The target is a KOW domain-containing protein from unclassified Acidobacteriota, possibly a single domain of it.

Target sequence: MSESSARAPRFKVGDNVLATGPDQTYRGKQGVIVEVVDAQRDLVYRYKVRFPDDAVATFFGFELQSKEPS

Starting minibinder sequence: MSEEQRDAAVKVFAEGLIRIMESAGALGPGYRAVVRIRDEHARKSRAEKREDYRLLLRIAEDFVAKNPRLPPAHREFVEQIIEVMRELLAQ

In silico complex, binder last:
Amino acid sequence: MSESSARAPRFKVGDNVLATGPDQTYRGKQGVIVEVVDAQRDLVYRYKVRFPDDAVATFFGFELQSKEPS
Amino acid sequence: MSEEQRDAAVKVFAEGLIRIMESAGALGPGYRAVVRIRDEHARKSRAEKREDYRLLLRIAEDFVAKNPRLPPAHREFVEQIIEVMRELLAQ
């Protein structure tokens, strides 16, 4: 439990997140995590986020912030 | 780690570093080299791929040194690049 948290992804499916950084279309928009992409045996996690317009885009964790559910 | 897995990791690391460098406004020769690594690494010879590991390591190390106030999540990602490149070069 505690040992596995060091390699756990920051976000999980269903989390509400805010897209941040200089990246184009989605900066400042909120979406929902629909997939956690574990491509390199826990080296790098990426996240697919669905936005209100039904668009889905892929982000690094450092491009997202947690958004508390309302 | 297979060569295919190494190639995929290098591409993903380069993609992330590009976004971090863009966020910091660091668009000089190091940035352009990372862009070339992202696009060309998988097609290179084993020797050329090893040079890409050295180059990516040096770029990442220099970037961290010159940007001590990186957001924590950005710095963690770049330090992971450094760690993995060092591991690959130690083999």

Every structure and outcome here is computed, so statements about binding describe how good a modelled interface looks and have not been tested by experiment.

## Round 1: Position 80

We begin in the binder's fourth helix with Gln80Phe. The glutamine makes a hydrogen bond to the backbone of target Leu43.

The change is predicted to strengthen binding, and this becomes our working design. Phe80 lies against target Leu43 and Arg7. Elsewhere, binder Met1 reaches Leu43 and binder Ala8 and Ala9 meet target Asp42, although binder Glu15 loses its salt bridge to target Arg46. Covering the leucine with a nonpolar ring is probably worth more than the polar bonds given up.

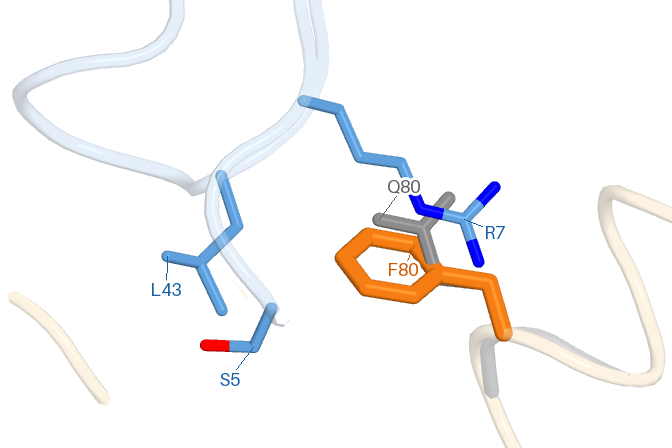
Gln80Phe beside target Ser5, Arg7 and Leu43, with the old binder laid onto the new pose, the old side chain gray, the new one orange and target residues blue. Throughout, dashed lines are the polar contacts of just the one model drawn; some don't hold up in repeat predictions, and the text doesn't count them.

## Round 2: Position 8

Next comes Ala8Ser, in the first helix, where the alanine rests against target Arg41 and Asp42.

Binding is predicted to weaken, so we keep the alanine. The serine stays against Arg41 and hydrogen-bonds to Asp42, while binder Phe13 and Phe80 pick up target Leu43 and Val44, respectively. These gains do not explain the result, though a hydroxyl must shed water to bind, and a new hydrogen bond may not repay that cost.

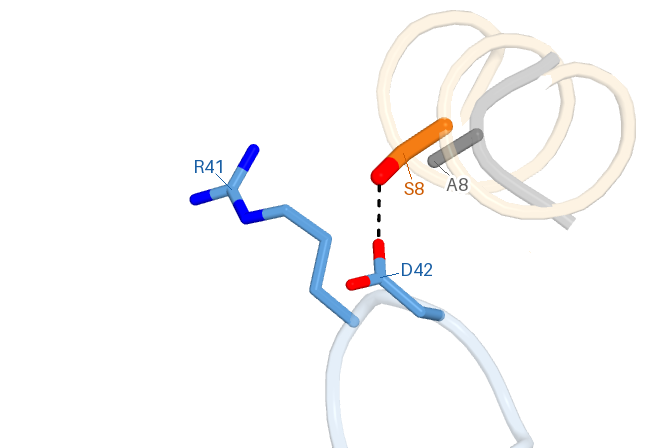
Ala8Ser with target Arg41 and Asp42.

## Round 3: Position 9

One residue along, we try Ala9Gln. This alanine is tucked against target Asp42 and Leu43.

The model predicts much weaker binding, and the change is dropped. Gln9 keeps only Leu43. Binder Ala8 and Val12 also lose Asp42, and binder Met1 loses Leu43. The return of the Glu15 salt bridge and a contact between Phe80 and target Val44 do not compensate. The longer side chain likely holds the helix away from this target loop.

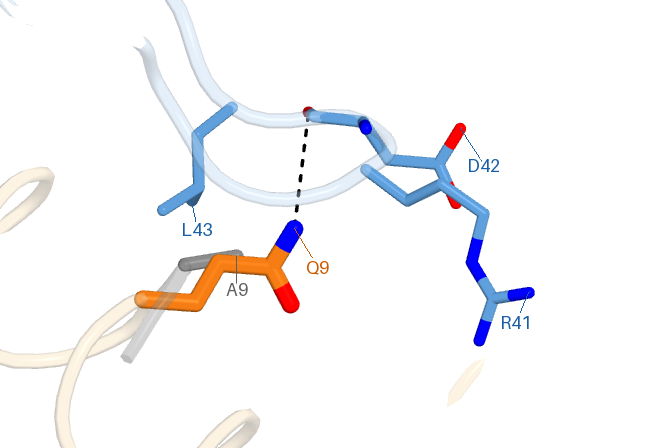
Ala9Gln with target Arg41, Asp42 and Leu43.

## Round 4: Position 76

Glu76Gly removes a fourth-helix side chain that only grazes target Arg7.

Predicted binding stays about the same, and the working design stands. Glycine makes no lasting target contact, which suggests that the glutamate contributes little despite the opposite charge nearby.

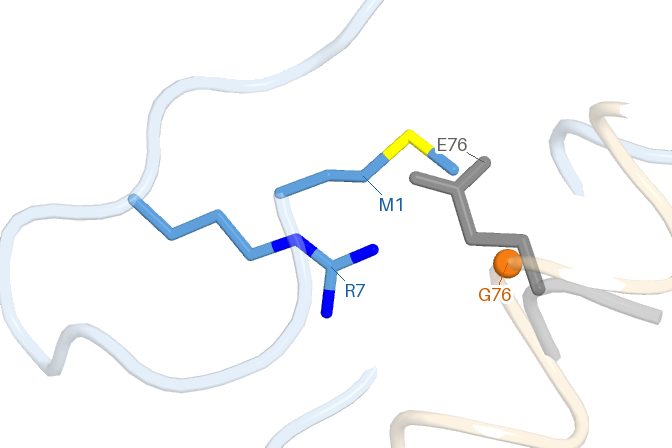
Glu76Gly with target Met1 and Arg7.

## Round 5: Position 83

Farther along that helix, Glu83Met replaces a glutamate that just brushes target Ser5.

This makes no real difference to predicted binding, so Glu83 stays. The methionine finds no steady partner, and a nonpolar side chain presumably needs a surface to cover before it can help.

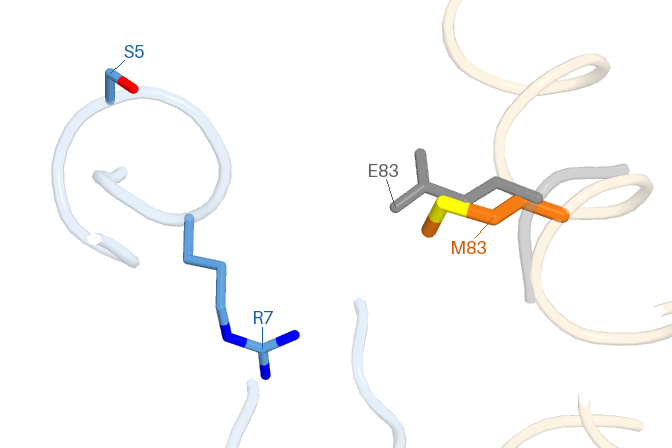
Glu83Met with target Ser5 and Arg7.

## Round 6: Position 84

Now take Val84Tyr, also in the fourth helix. The valine sits against target Leu43.

The tyrosine is predicted to weaken binding, and we set it aside. It still touches Leu43, but binder Met1 loses that leucine, and binder Ala8 and Ala9 lose target Asp42. Binder Val12 now meets target Gln40, and the Glu15 salt bridge returns. The bulky ring seems to shift how the first helix sits on the target.

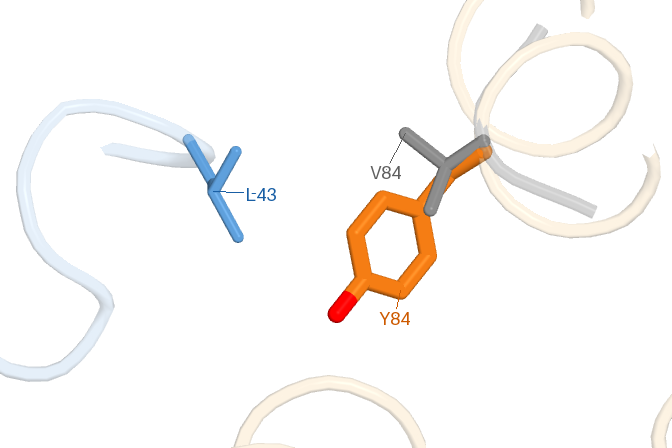
Val84Tyr with target Leu43.

## Round 7: Positions 77, 80 and 83

Three fourth-helix changes come together in Phe77Leu/Phe80Tyr/Glu83Arg. Phe77 spans target Val44, Phe60 and Phe62, Phe80 touches target Arg7 and Leu43, and Glu83 skims target Ser5.

Together they are predicted to weaken binding sharply, and none is kept. The variant has no reliable modelled pose, so we cannot describe new contacts. Shrinking Phe77 on that nonpolar patch is a plausible cause, but the added hydroxyl at 80 and the reversed charge at 83 could also matter.

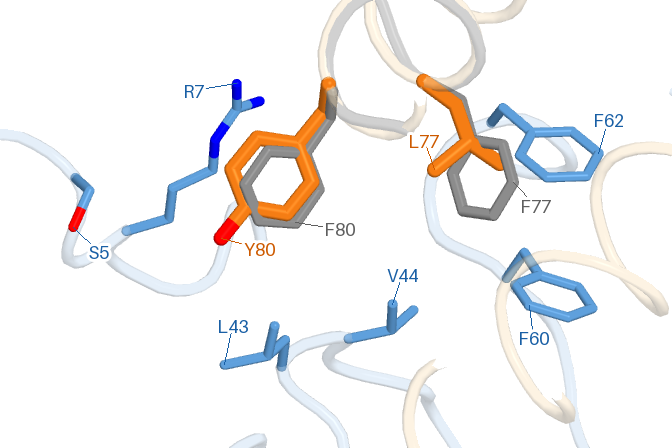
Phe80Tyr and Phe77Leu, with the variant laid onto the earlier design's pose, near target Arg7, Leu43, Val44, Phe60 and Phe62.

## Round 8: Positions 8, 22 and 73

Our next combination is Ala8Ser/Glu22Leu/Ala73Asp. In the first helix, Ala8 touches target Arg41 and Asp42, while Glu22 has no steady partner. In the fourth, Ala73 lies against target Phe62.

The set is predicted to strengthen binding, and all three enter the working design. Ser8 again hydrogen-bonds to Asp42, Leu22 settles onto target Pro22, and Asp73 stays against Phe62. Binder Arg19 gains a hydrogen bond to the backbone of target Thr58. Phe13 and Phe80 make the same gains as in round 2, while binder Val12 loses target Val44. Since the serine alone was unfavorable, the benefit probably comes from the other changes or from the combination.

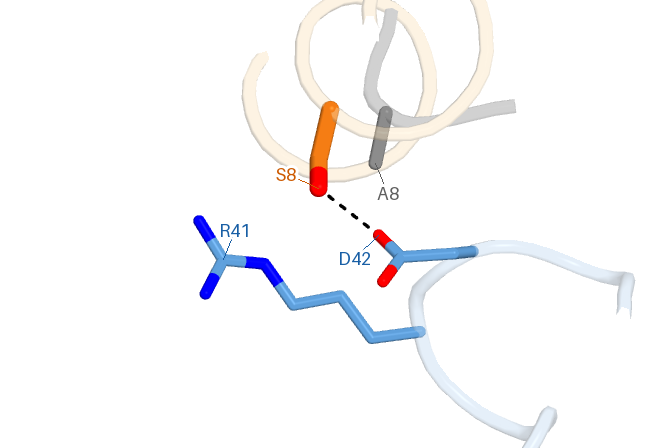
Ala8Ser with target Arg41 and Asp42.

## Round 9: Position 81

Ile81Val trims a fourth-helix residue that has no regular contact with the target.

The prediction for binding is essentially unchanged, and we retain isoleucine. Valine does not engage the target either, so the interface probably never feels the missing methyl group.

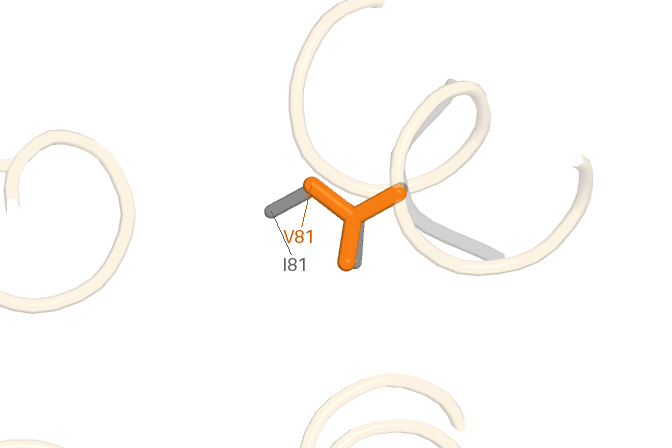
Ile81Val, with no target residue close enough to draw.

## Round 10: Positions 43, 73 and 87

Consider Arg43Glu/Asp73Tyr/Glu87Arg. Binder Arg43, in a loop, and Glu87, in the fourth helix, have no steady target contacts. Asp73 touches target Phe62.

Predicted binding holds level, and we carry none of these forward. Tyr73 touches target Arg10 as well as Phe62, while both charge reversals remain out of contact. Position 73 appears to tolerate quite different side chains, although effects could be cancelling.

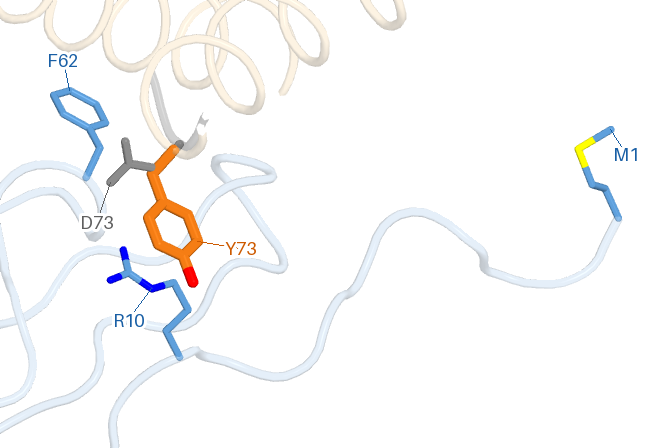
Asp73Tyr with target Met1, Arg10 and Phe62.

## Round 11: Position 87

Here Glu87Arg is tried alone, again replacing a glutamate with no partner on the target.

It leaves predicted binding about where it was, so the working design stays put. Arginine makes no lasting contact either, and charge at this position seems to matter little.

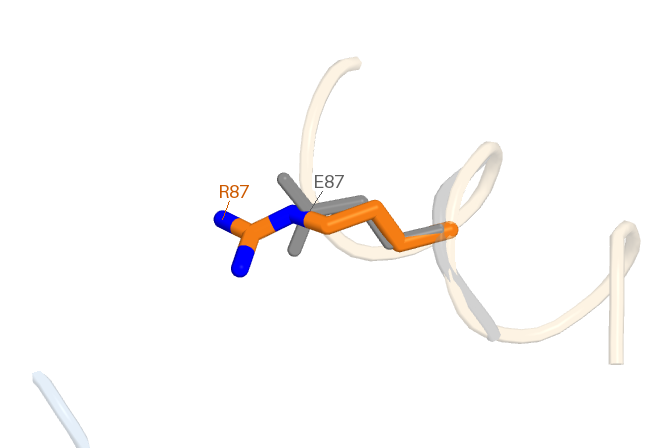
Glu87Arg, with no target residue near enough to show.

## Round 12: Position 22

Leu22Ala shortens the first-helix side chain that rests on target Pro22.

Weaker binding is predicted, and the leucine stays. Alanine no longer reaches the proline, and binder Arg19 loses its packing against target Pro22 and Glu63. Leucine likely both covers the proline's nonpolar ring and helps seat the arginine. This supports a role for it in round 8, without telling us what Asp73 adds.

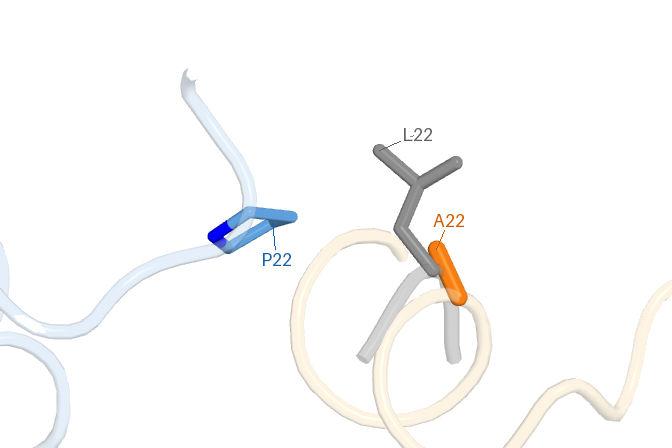
Leu22Ala with target Pro22.

## Round 13: Position 64

Val64Leu takes us to the third helix, where the valine makes no steady target contact.

We see no appreciable shift in predicted binding, and keep valine. Leucine also stays clear of the target, as we might expect for a conservative change away from the interface.

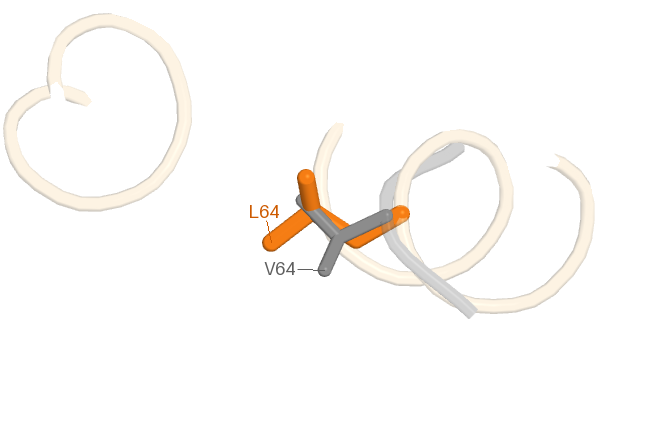
Val64Leu, with no target residue within drawing range.

## Round 14: Positions 8, 13 and 16

Ser8Asn/Phe13Trp/Gly16Leu enlarges three first-helix residues. Ser8 touches target Arg41 and hydrogen-bonds to Asp42, Phe13 lies on target Leu43, and Gly16 only glances off target Phe60 and Phe62.

The trio is predicted to weaken binding and is discarded. Trp13 touches Asp42 and hydrogen-bonds to its backbone, and Leu16 reaches target Val44, Phe60 and Phe62. But Asn8 has no steady contact, binder Met1 loses Leu43, and binder Arg19 loses target Pro22 and its bond to Thr58. The added bulk may displace the helix, though we cannot blame any one change.

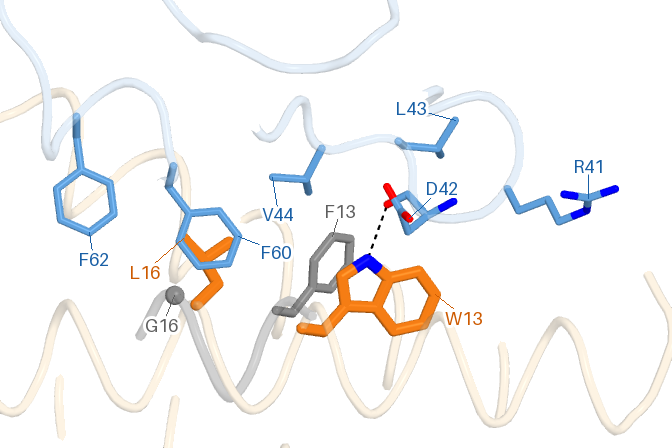
Phe13Trp and Gly16Leu with target Asp42, Leu43, Val44, Phe60 and Phe62.

## Round 15: Position 8

Ser8Glu puts a charge in place of the serine that touches target Arg41 and hydrogen-bonds to Asp42.

This is predicted to weaken binding, so serine remains. Glu8 forms a salt bridge with target Arg46 but gives up both of the serine's partners, and binder Met1 loses target Leu43. An exposed salt bridge apparently cannot replace the close fit of a small residue, and the acidic Asp42 may also repel the glutamate.

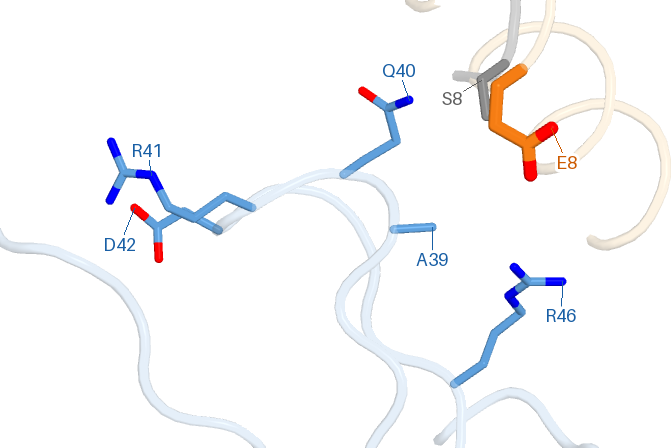
Ser8Glu with target Arg41, Asp42 and Arg46.

## Round 16: Position 13

Phe13Leu exchanges the first-helix ring lying on target Leu43 for a smaller, branched side chain.

Stronger binding is predicted, and the leucine joins the working design. Leu13 contacts target Val44 instead of Leu43. It may simply fit more comfortably against this loop, though one exchanged contact does not settle the reason.

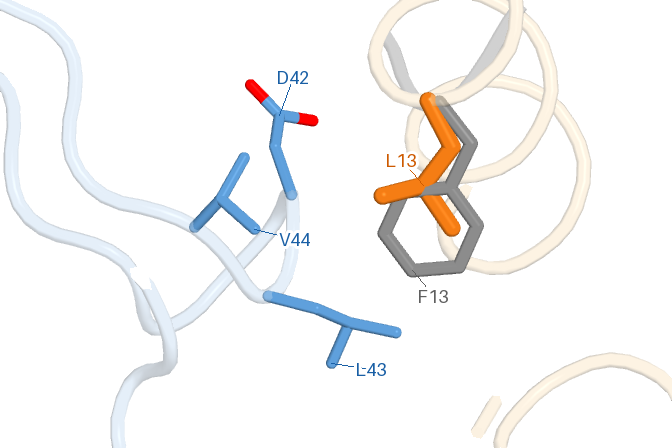
Phe13Leu with target Asp42, Leu43 and Val44.

## What the predictions favor

That last variant is the best overall, carrying Ala8Ser/Phe13Leu/Glu22Leu/Ala73Asp/Gln80Phe. Its interface is modelled with confidence, and it is predicted to bind far more strongly than the starting design.

Final sequence: MSEEQRDSAVKVLAEGLIRIMLSAGALGPGYRAVVRIRDEHARKSRAEKREDYRLLLRIAEDFVAKNPRLPPDHREFVEFIIEVMRELLAQ

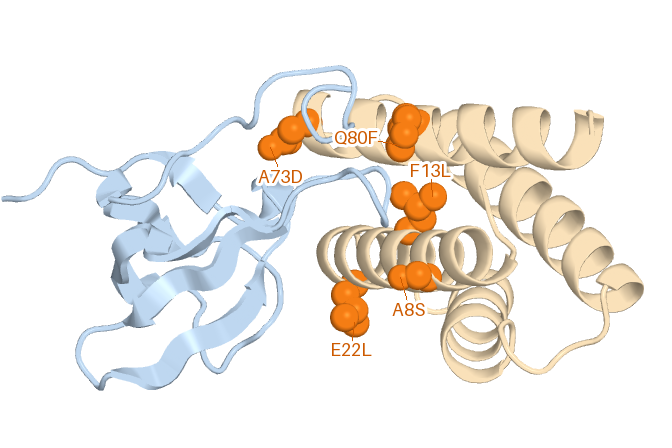
The final complex, with the target pale blue, the binder pale orange and side chains that differ from the start as orange spheres.

The predictions favor covering target Leu43, Val44, Phe60 and Phe62 with well-fitted nonpolar side chains from the binder's first and fourth helices. Phenylalanine at 80 and leucine at 13 each help as single changes. Around them, Phe77 spans Val44 and both target rings, Val12 meets Phe60, Ile20 and His74 meet Phe62, and Val84 touches Leu43. Position 22 favors leucine's reach onto target Pro22.

Polar contacts border this patch. Binder Arg19 pairs with target Glu63 and the Thr58 backbone, and binder Asp73 ends up paired with target Arg10, though position 73 seems tolerant. Beside target Arg41 and Asp42, small residues are favored: alanine at 9, and alanine or serine at 8.

The models argue against glutamine at 9, glutamate at 8, tyrosine at 84, enlarging 8, 13 and 16 together, and the combined replacement at 77, 80 and 83. The single changes tried at 64, 76, 81, 83 and 87 offer little. Above all, the predictions favor a snug fit against the target's Arg41 to Val44 loop over a new hydrogen bond or salt bridge that disturbs it.